The target is a bacterial protein containing a CO dehydrogenase flavoprotein C-terminal domain. The binding site centres on a strand near the start of the chain, with neighbouring loops and part of a helix near the other end.

Target sequence: MNANSCYVKFPQPASRYPYVGCGVALSSSGGNCSDIRVGFSGVGEWAFRDAGIENALKGQALNASSIAAAAEKAAEGKAVLSDHFVSEEYRRAMSKVFAKRAITKVS

Starting minibinder, 85 residues: REREIEELMKKYNIQELVIFWNKKGDAEVTFAFKSPLEARQALKDFKKDDSFLDQLGLKKKHKILEIKQEGDEVIVRLINKKNLQ

Predicted complex (target, then binder):
């Protein structure tokens, strides 16, 4: 893909999965997203592509509002890890934050 | 590769790592630390020894243009060797 890309990685101390990774590659044309790939690690049991985010942006104008709306879909429909130290709710919240940041970076 | 990146982050207590690649293949790495002191200590190591680039998978294709500290961050700007003119 002829695209800007970004990889963000951060720790979740004391978790069974102590790191989360978010990768984004994005191609744009005329201010619109022509293609996007979003992947997460350390959120579910396995790494996954985030089709919800991808579908929300493909073909759409790229701006703060559309990026924020797409990032809110992070990990929708995915089984998300939870343990004594790091909850499912926390992982879902952080996934949204990092998706938004990564997509913004490559836009 | 994930294990090598995680080892680097653990060694320096890095709070966040961001690698950005532009369409030409040039890269920028931002390391966030808990304090400017920790950032400065990592900066000194990175200037002495660029093996951290190998842990990130960037050493083969890239050359460092700049390493700098900005507060609690260390920023490394890299050019893809194919883009040297």
């Amino acid at each position: 893909m002829n695209a800007n890309s970004c990889y963000v990685k951060f720790p979740q101390p004391a978790s069974r999965y102590p790191y989360v990774g978010c990768g984004v590659a994005l191609s744009s044309s005329g201010g619109n997203c022509s293609d996007i790939r979003v992947g997460f690690s350390g959120v579910g049991e396995w790494a996954f592509r985030d089709a919800g985010i991808e579908n929300a942006l493909k073909g759409q104008a790229l701006n703060a509002s559309s990026i924020a709306a797409a990032a809110e879909k992070a990990a929708e429909g995915k089984a998300v890890l939870s343990d004594h130290f790091v909850s499912e709710e926390y992982r879902r919240a952080m996934s949204k934050v990092f998706a938004k940041r990564a997509i913004t970076k490559v836009s | 590769r994930e294990r090598e990146i995680e080892e680097l982050m653990k060694k320096y207590n890095i709070q966040e790592l961001v690698i950005f690649w532009n369409k030409k293949g040039d890269a920028e790495v931002t390391f966030a630390f808990k304090s400017p002191l920790e950032a400065r200590q990592a900066l000194k190591d990175f200037k002495k020894d660029d093996s951290f680039l190998d842990q990130l998978g960037l050493k083969k294709k890239h050359k460092i243009l700049e390493i700098k500290q900005e507060g609690d961050e260390v920023i490394v700007r890299l050019i893809n060797k194919k883009n040297l003119q």

All structures and binding effects here are computed, not measured, and may be mistaken. The binder's first strand pairs with the target strand, making backbone hydrogen bonds from L17, I19 and W21 to target K9, Y7 and S5, while its first helix lies against target Y7, K9 and Y19. Substitutions are in the binder, and each mutant is compared with the parent, the best design so far.

I5M changes a first-helix isoleucine that rests against target K9. Relative to the parent, the predicted binding outcome is a wash. Methionine reaches target Y7 as well as K9, but the extra contact apparently adds little, and the parent stays.

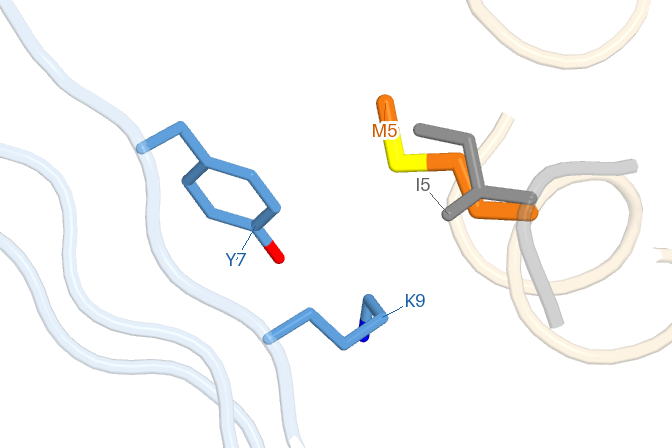
I5M beside target Y7 and K9, with the old side chain gray, the new one orange and target residues blue. In every panel, a dashed line is a polar contact in that particular model; the text goes by what most predictions agree on, which may be fewer bonds.

E2Y/E16V/K23L replaces three charged residues. Helix residue E2 hydrogen-bonds to target Y7 and forms a salt bridge with K9, strand residue E16 touches target V8 and pairs with R101, and loop residue K23 contacts target A3 and N4. The modelled effect on target engagement is a large loss. The mutant cannot be placed reliably on the target. Removing both salt bridges is a plausible cause, although no substitution is isolated.

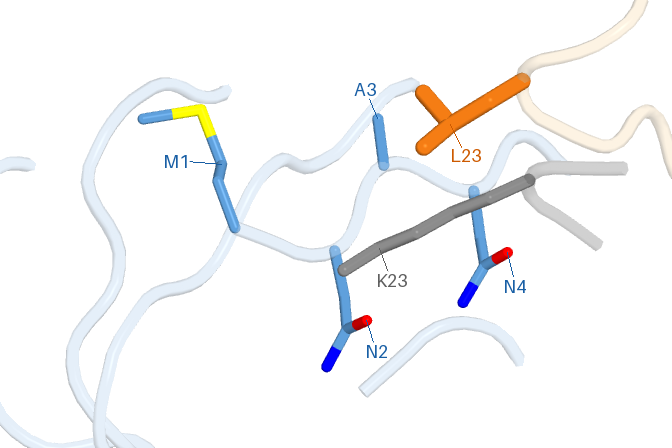
K23L with target M1, N2, A3 and N4.

M9W/F20D/K23F alters K23 along with helix residue M9, which lies against target K9 and Y19, and strand residue F20, which touches target N4, K105 and V106. The computed change in binding is a steep decrease. No dependable bound arrangement emerges. Added bulk or the new acid could be responsible, and their effects cannot be separated.

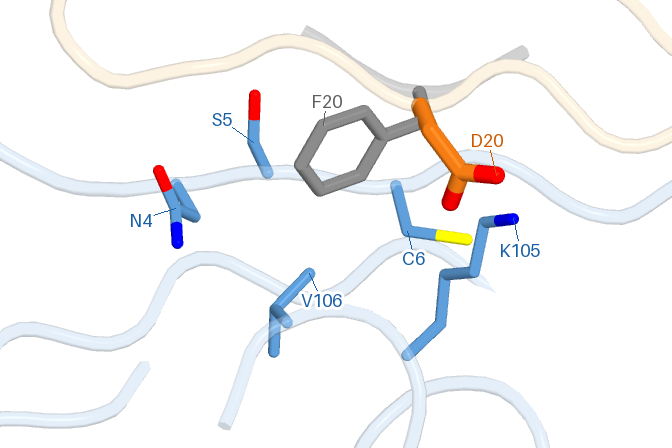
F20D overlaid on the parent's pose, with target N4, S5, C6, K105 and V106.

E2A/F20M/W21Y removes the acid that pairs with target K9 and changes both F20 and its strand neighbour W21, whose ring covers target S5 and Y7. Following these substitutions, the binder is predicted to bind more weakly. A2 only grazes target K9, and M20 meets target A3, C6 and K105. Y21 loses the ring packing but adds a backbone bond to target N4, while binder N22 reaches target M1. The new contacts may not repay the lost salt bridge and tryptophan packing.

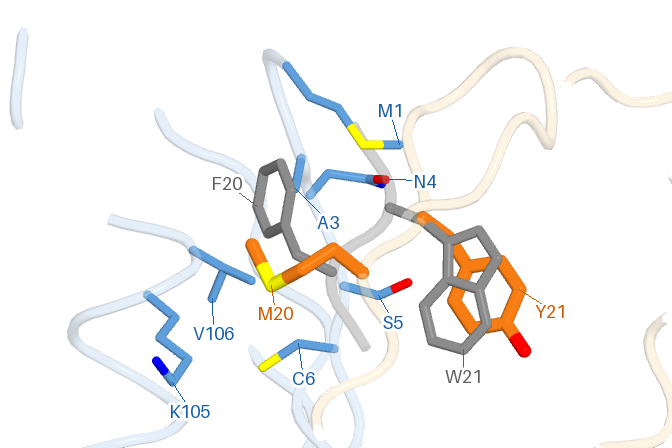
F20M/W21Y with target M1, A3, N4, S5, C6, K105 and V106.

E2D/L17N shortens the acid facing target Y7 and K9 and replaces the leucine whose backbone bonds to target K9. Binding is expected to fall sharply. The mutant's position on the target is uncertain. Asparagine is a poor strand former and may loosen the pairing, though E2D could also contribute.

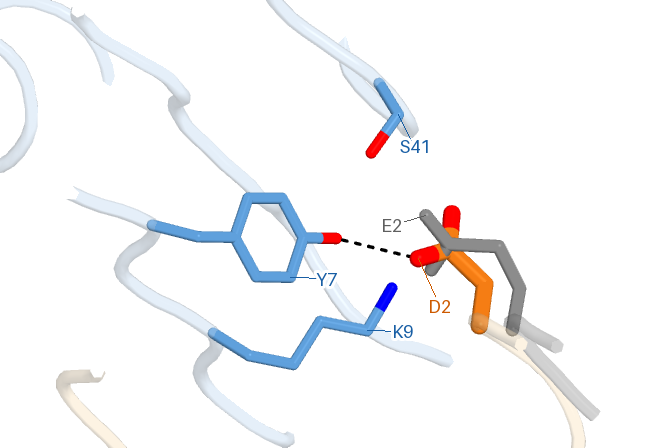
E2D with target Y7, K9 and S41.

E6D/F31M changes helix residue E6, which touches target Y19 and forms a salt bridge with K9, and second-strand F31, which has no stable target contact. In this mutant, the modelled hold on the target is stronger, and it becomes the parent. D6 retains the salt bridge and tyrosine contact, and binder K10 gains a backbone hydrogen bond to target Y19. The shorter acid may seat the helix better, but an indirect effect of F31M is also possible.

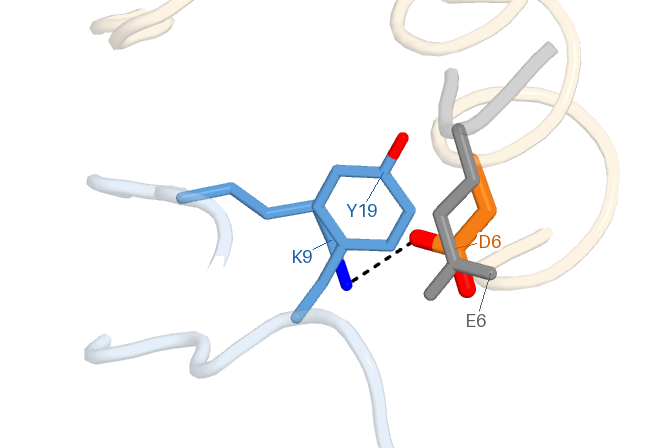
E6D with target K9 and Y19.

F20K replaces the strand phenylalanine, which in this parent touches target N4, C6, K105 and V106. The predicted binding outcome is a gain, and the substitution is carried forward. K20 lies against target A3. Binder W21 gains a backbone bond to target N4 while losing its packing against S5, binder N22 reaches target M1, and binder K23 shifts from target A3 to N4. Longer strand pairing may explain the gain, although a similar extension does not rescue E2A/F20M/W21Y.

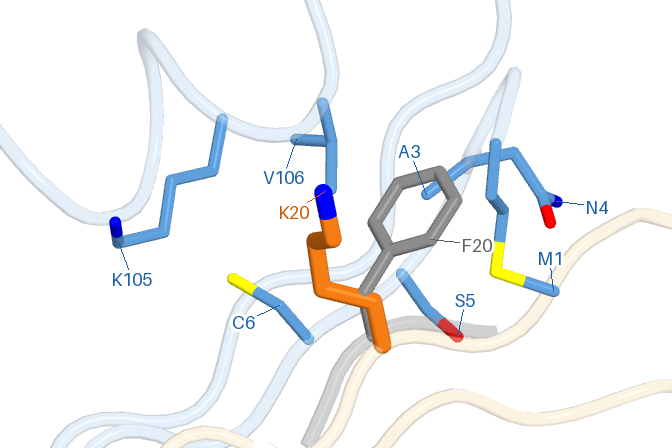
F20K with target M1, A3, N4, S5, C6, K105 and V106.

D26N neutralizes a second-strand aspartate that only brushes target M1. Computed engagement of the target is essentially unchanged, so the parent stays. Asparagine makes the same marginal contact, suggesting that this charge matters little.

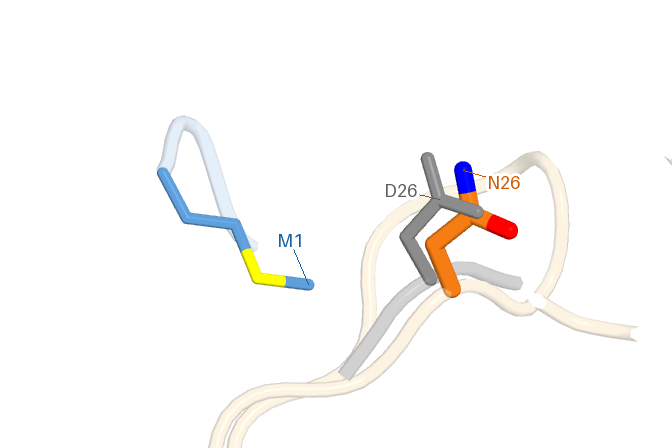
D26N with target M1.

E2D/V18Q shortens the acid at target Y7 and K9 and replaces a strand valine set against target V8 and K105. The predicted change in binding is a large decrease. D2 keeps its partners and adds a hydrogen bond to target S41, while Q18 bonds to target K105 but leaves V8. Binder K10 trades its bond to target Y19 for contact with target Y17. Lost nonpolar packing may outweigh the new hydrogen bonds, though E2D is common to two unfavourable mutants and may share the blame.

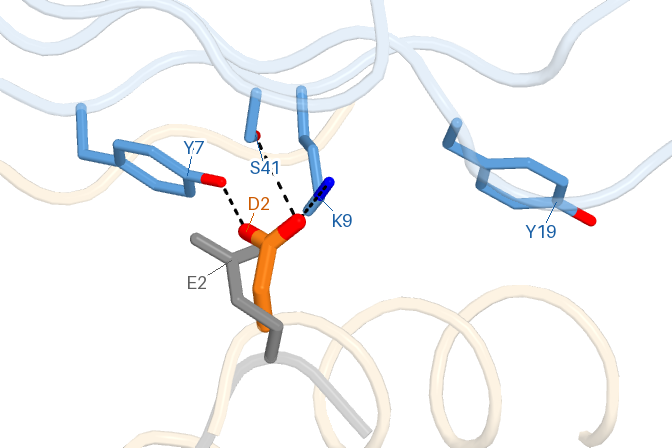
E2D with target Y7, K9, Y19 and S41.

I5M/D26N/A32S combines the substitutions beside target K9 and M1 with one at second-strand A32, which makes no lasting target contact. With all three, the binder is predicted to bind more strongly and becomes the parent. M5 again adds target Y7, N26 remains marginal and S32 stays off the interface. I5M and D26N are each neutral alone, which points to A32S or a combined effect, but the contacts do not explain the gain.

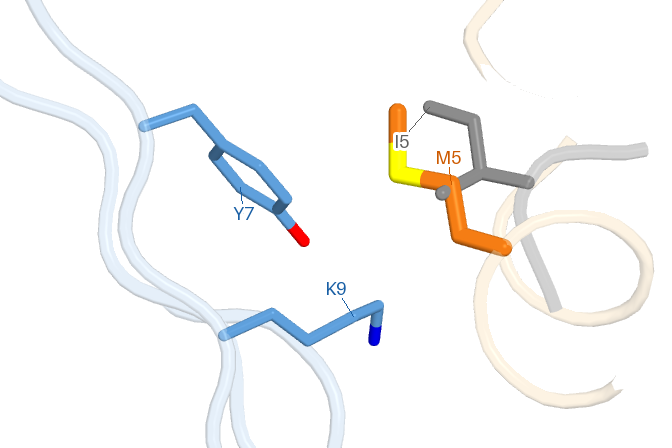
I5M with target Y7 and K9.

K61N changes a loop lysine with no persistent target contact. Binding is expected to hold about level, and the substitution is not retained. Asparagine also stays clear of the target, which probably accounts for the indifference.

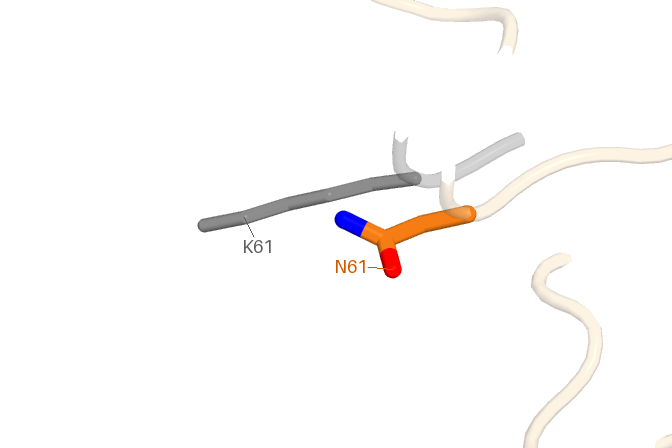
K61N, with no target residue near enough to draw.

K10R/D49S alters helix residue K10, now only skimming target Y19, and loop residue D49, which lies off the interface. The mutant's modelled hold on the target is about the same, and the parent stays. R10 still just skims the tyrosine and S49 finds no partner, so neither appears to add anything.

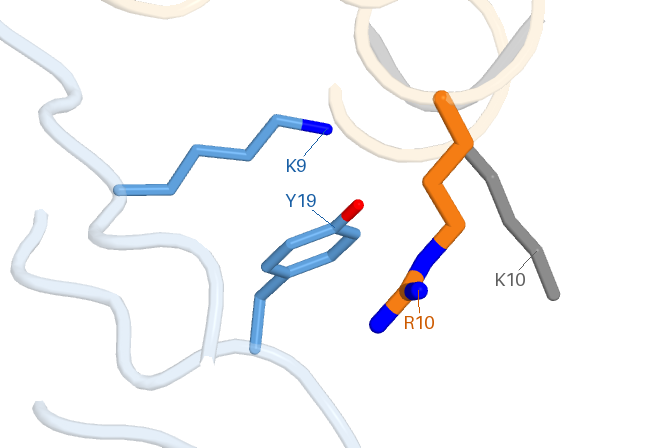
K10R with target K9 and Y19, the parent overlaid on the mutant's pose.

E16W replaces the strand glutamate that touches target V8 and pairs with R101. Against the parent, the predicted outcome is a large loss of binding. Tryptophan lies against target F10 and K105 instead, and binder I19 gains contact with target Y7. Aromatic packing seems a poor exchange for an acid facing the target's positively charged helix.

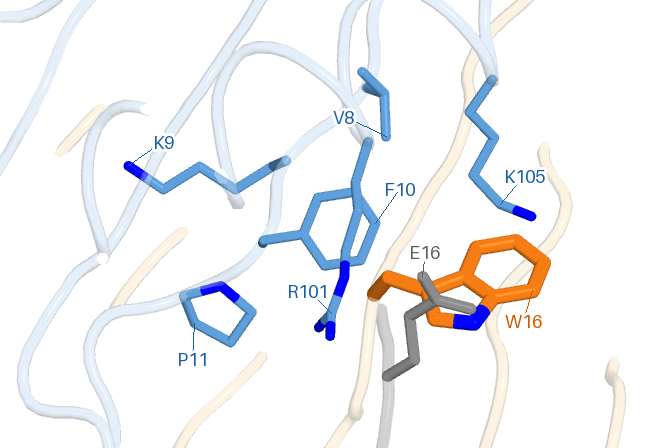
E16W with target V8, K9, F10, P11, R101 and K105.

D6N/E16R/L17V changes the acids paired with target K9 and R101, plus the leucine backbone-bonded to target K9. The computed effect on engagement is a severe loss. N6 hydrogen-bonds to target K9 and still touches Y19, R16 keeps target V8, and V17 preserves the backbone bond. Both salt bridges are gone, however, and R16 may repel target R101, making lost charge complementarity the likely cause.

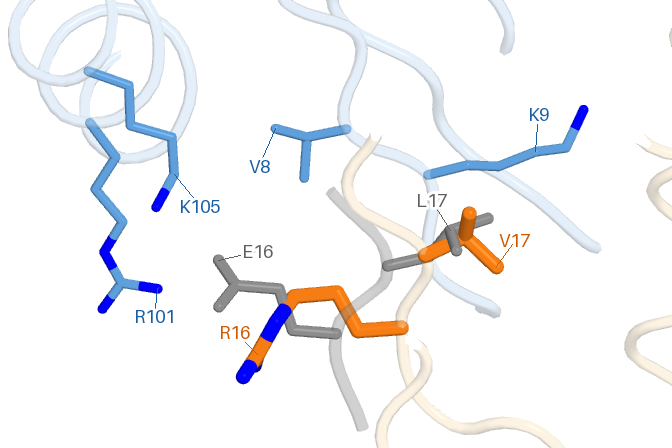
E16R/L17V with target V8, K9, R101 and K105.

M9F puts an aromatic ring in place of the helix methionine lying on target K9 and Y19. The predicted change in binding is negligible, and methionine stays. F9 keeps target K9 and exchanges Y19 for Y7, apparently an even trade of nonpolar contacts.

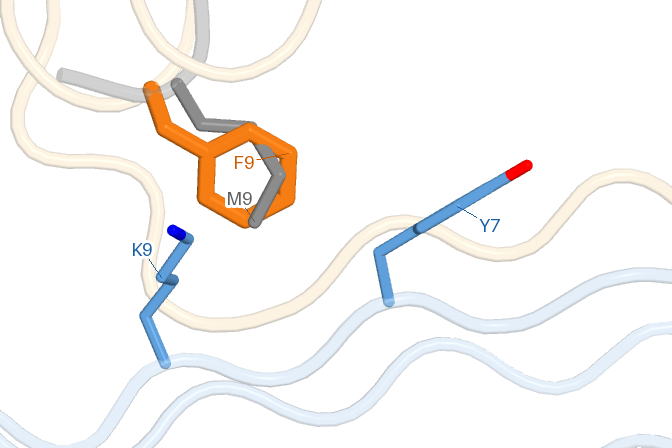
M9F with target Y7 and K9, the parent overlaid on the mutant's pose.

M9K places a positive charge at the same position against target K9 and Y19. Following this substitution, the binder is predicted to bind far more weakly. No reliable complex is obtained. Lysine resembles methionine in length, so repulsion from target K9 and reduced nonpolar character are likelier causes than size.

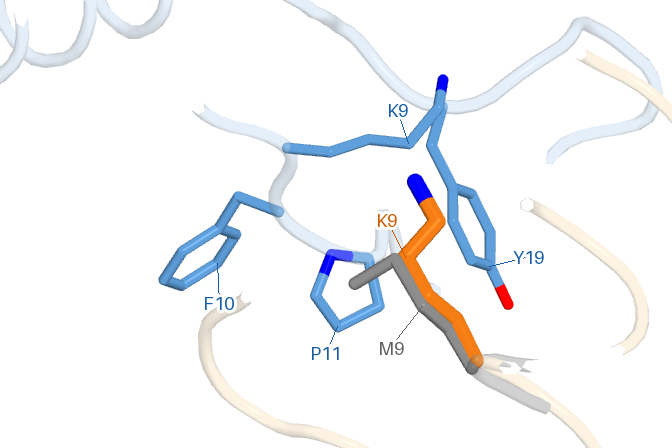
M9K overlaid on the parent's pose, with target K9, F10, P11 and Y19.

M9T swaps the methionine spanning target K9 and Y19 for a short, branched residue. Binding is expected to fall. T9 touches target P11 and Y19 but no longer K9, while binder K20 gains contact with target K105. Threonine is probably too short to cover target K9, and it is also less suited to a helix.

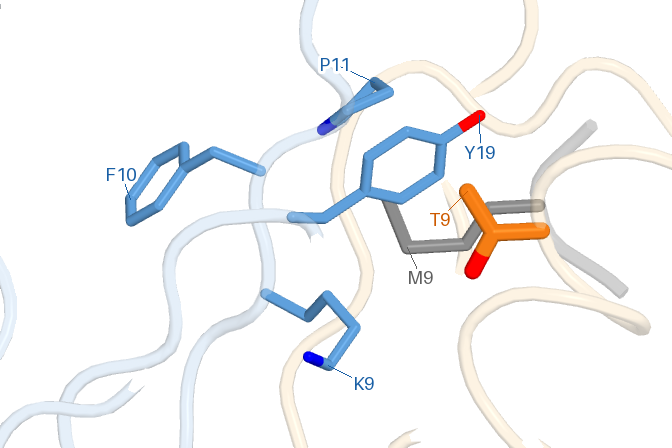
M9T with target K9, F10, P11 and Y19.

V18I/K23N enlarges the valine against target V8 and K105 and replaces the loop lysine that now grazes target N4. In this mutant, the modelled hold on the target is much weaker. Both positions keep their partners, so the contacts do not explain the result. Crowding by isoleucine is possible, but neither substitution is tested alone.

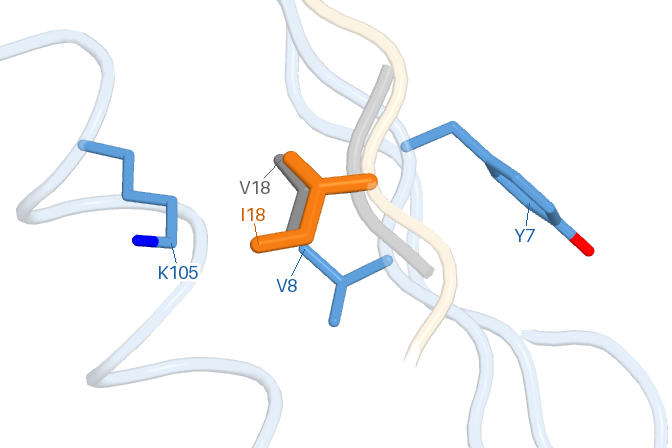
V18I with target Y7, V8 and K105.

The best design overall carries I5M/E6D/F20K/D26N/F31M/A32S. It is predicted to bind far better than the starting design, and its interface is modelled with confidence.

Final sequence: REREMDELMKKYNIQELVIKWNKKGNAEVTMSFKSPLEARQALKDFKKDDSFLDQLGLKKKHKILEIKQEGDEVIVRLINKKNLQ

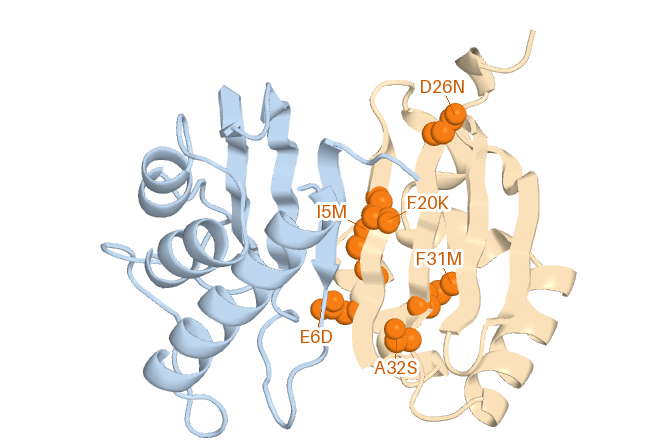
The final complex, with the target pale blue, the binder pale orange and side chains that differ from the start as orange spheres.

The predictions favour a binder that pairs its backbone with the target strand, from binder positions 17, 19 and 21 to target K9, Y7, S5 and N4. Around that pairing they favour acids facing the target's positive charges: binder E2 and D6 at target K9, and binder E16 at target R101. Binder position 9 calls for a sizeable nonpolar side chain, methionine or phenylalanine, and position 5 accepts isoleucine or methionine. Lysine is preferred to phenylalanine at position 20. Keeping binder L17, V18, W21 and K23 also appears favourable, although that evidence comes only from combined substitutions.

The predictions disfavour removing the interface acids, particularly E16, and placing lysine or threonine at binder position 9. Extra hydrogen bonds or aromatic contacts are not expected to help when they cost an existing salt bridge or the packing against target V8 and K9.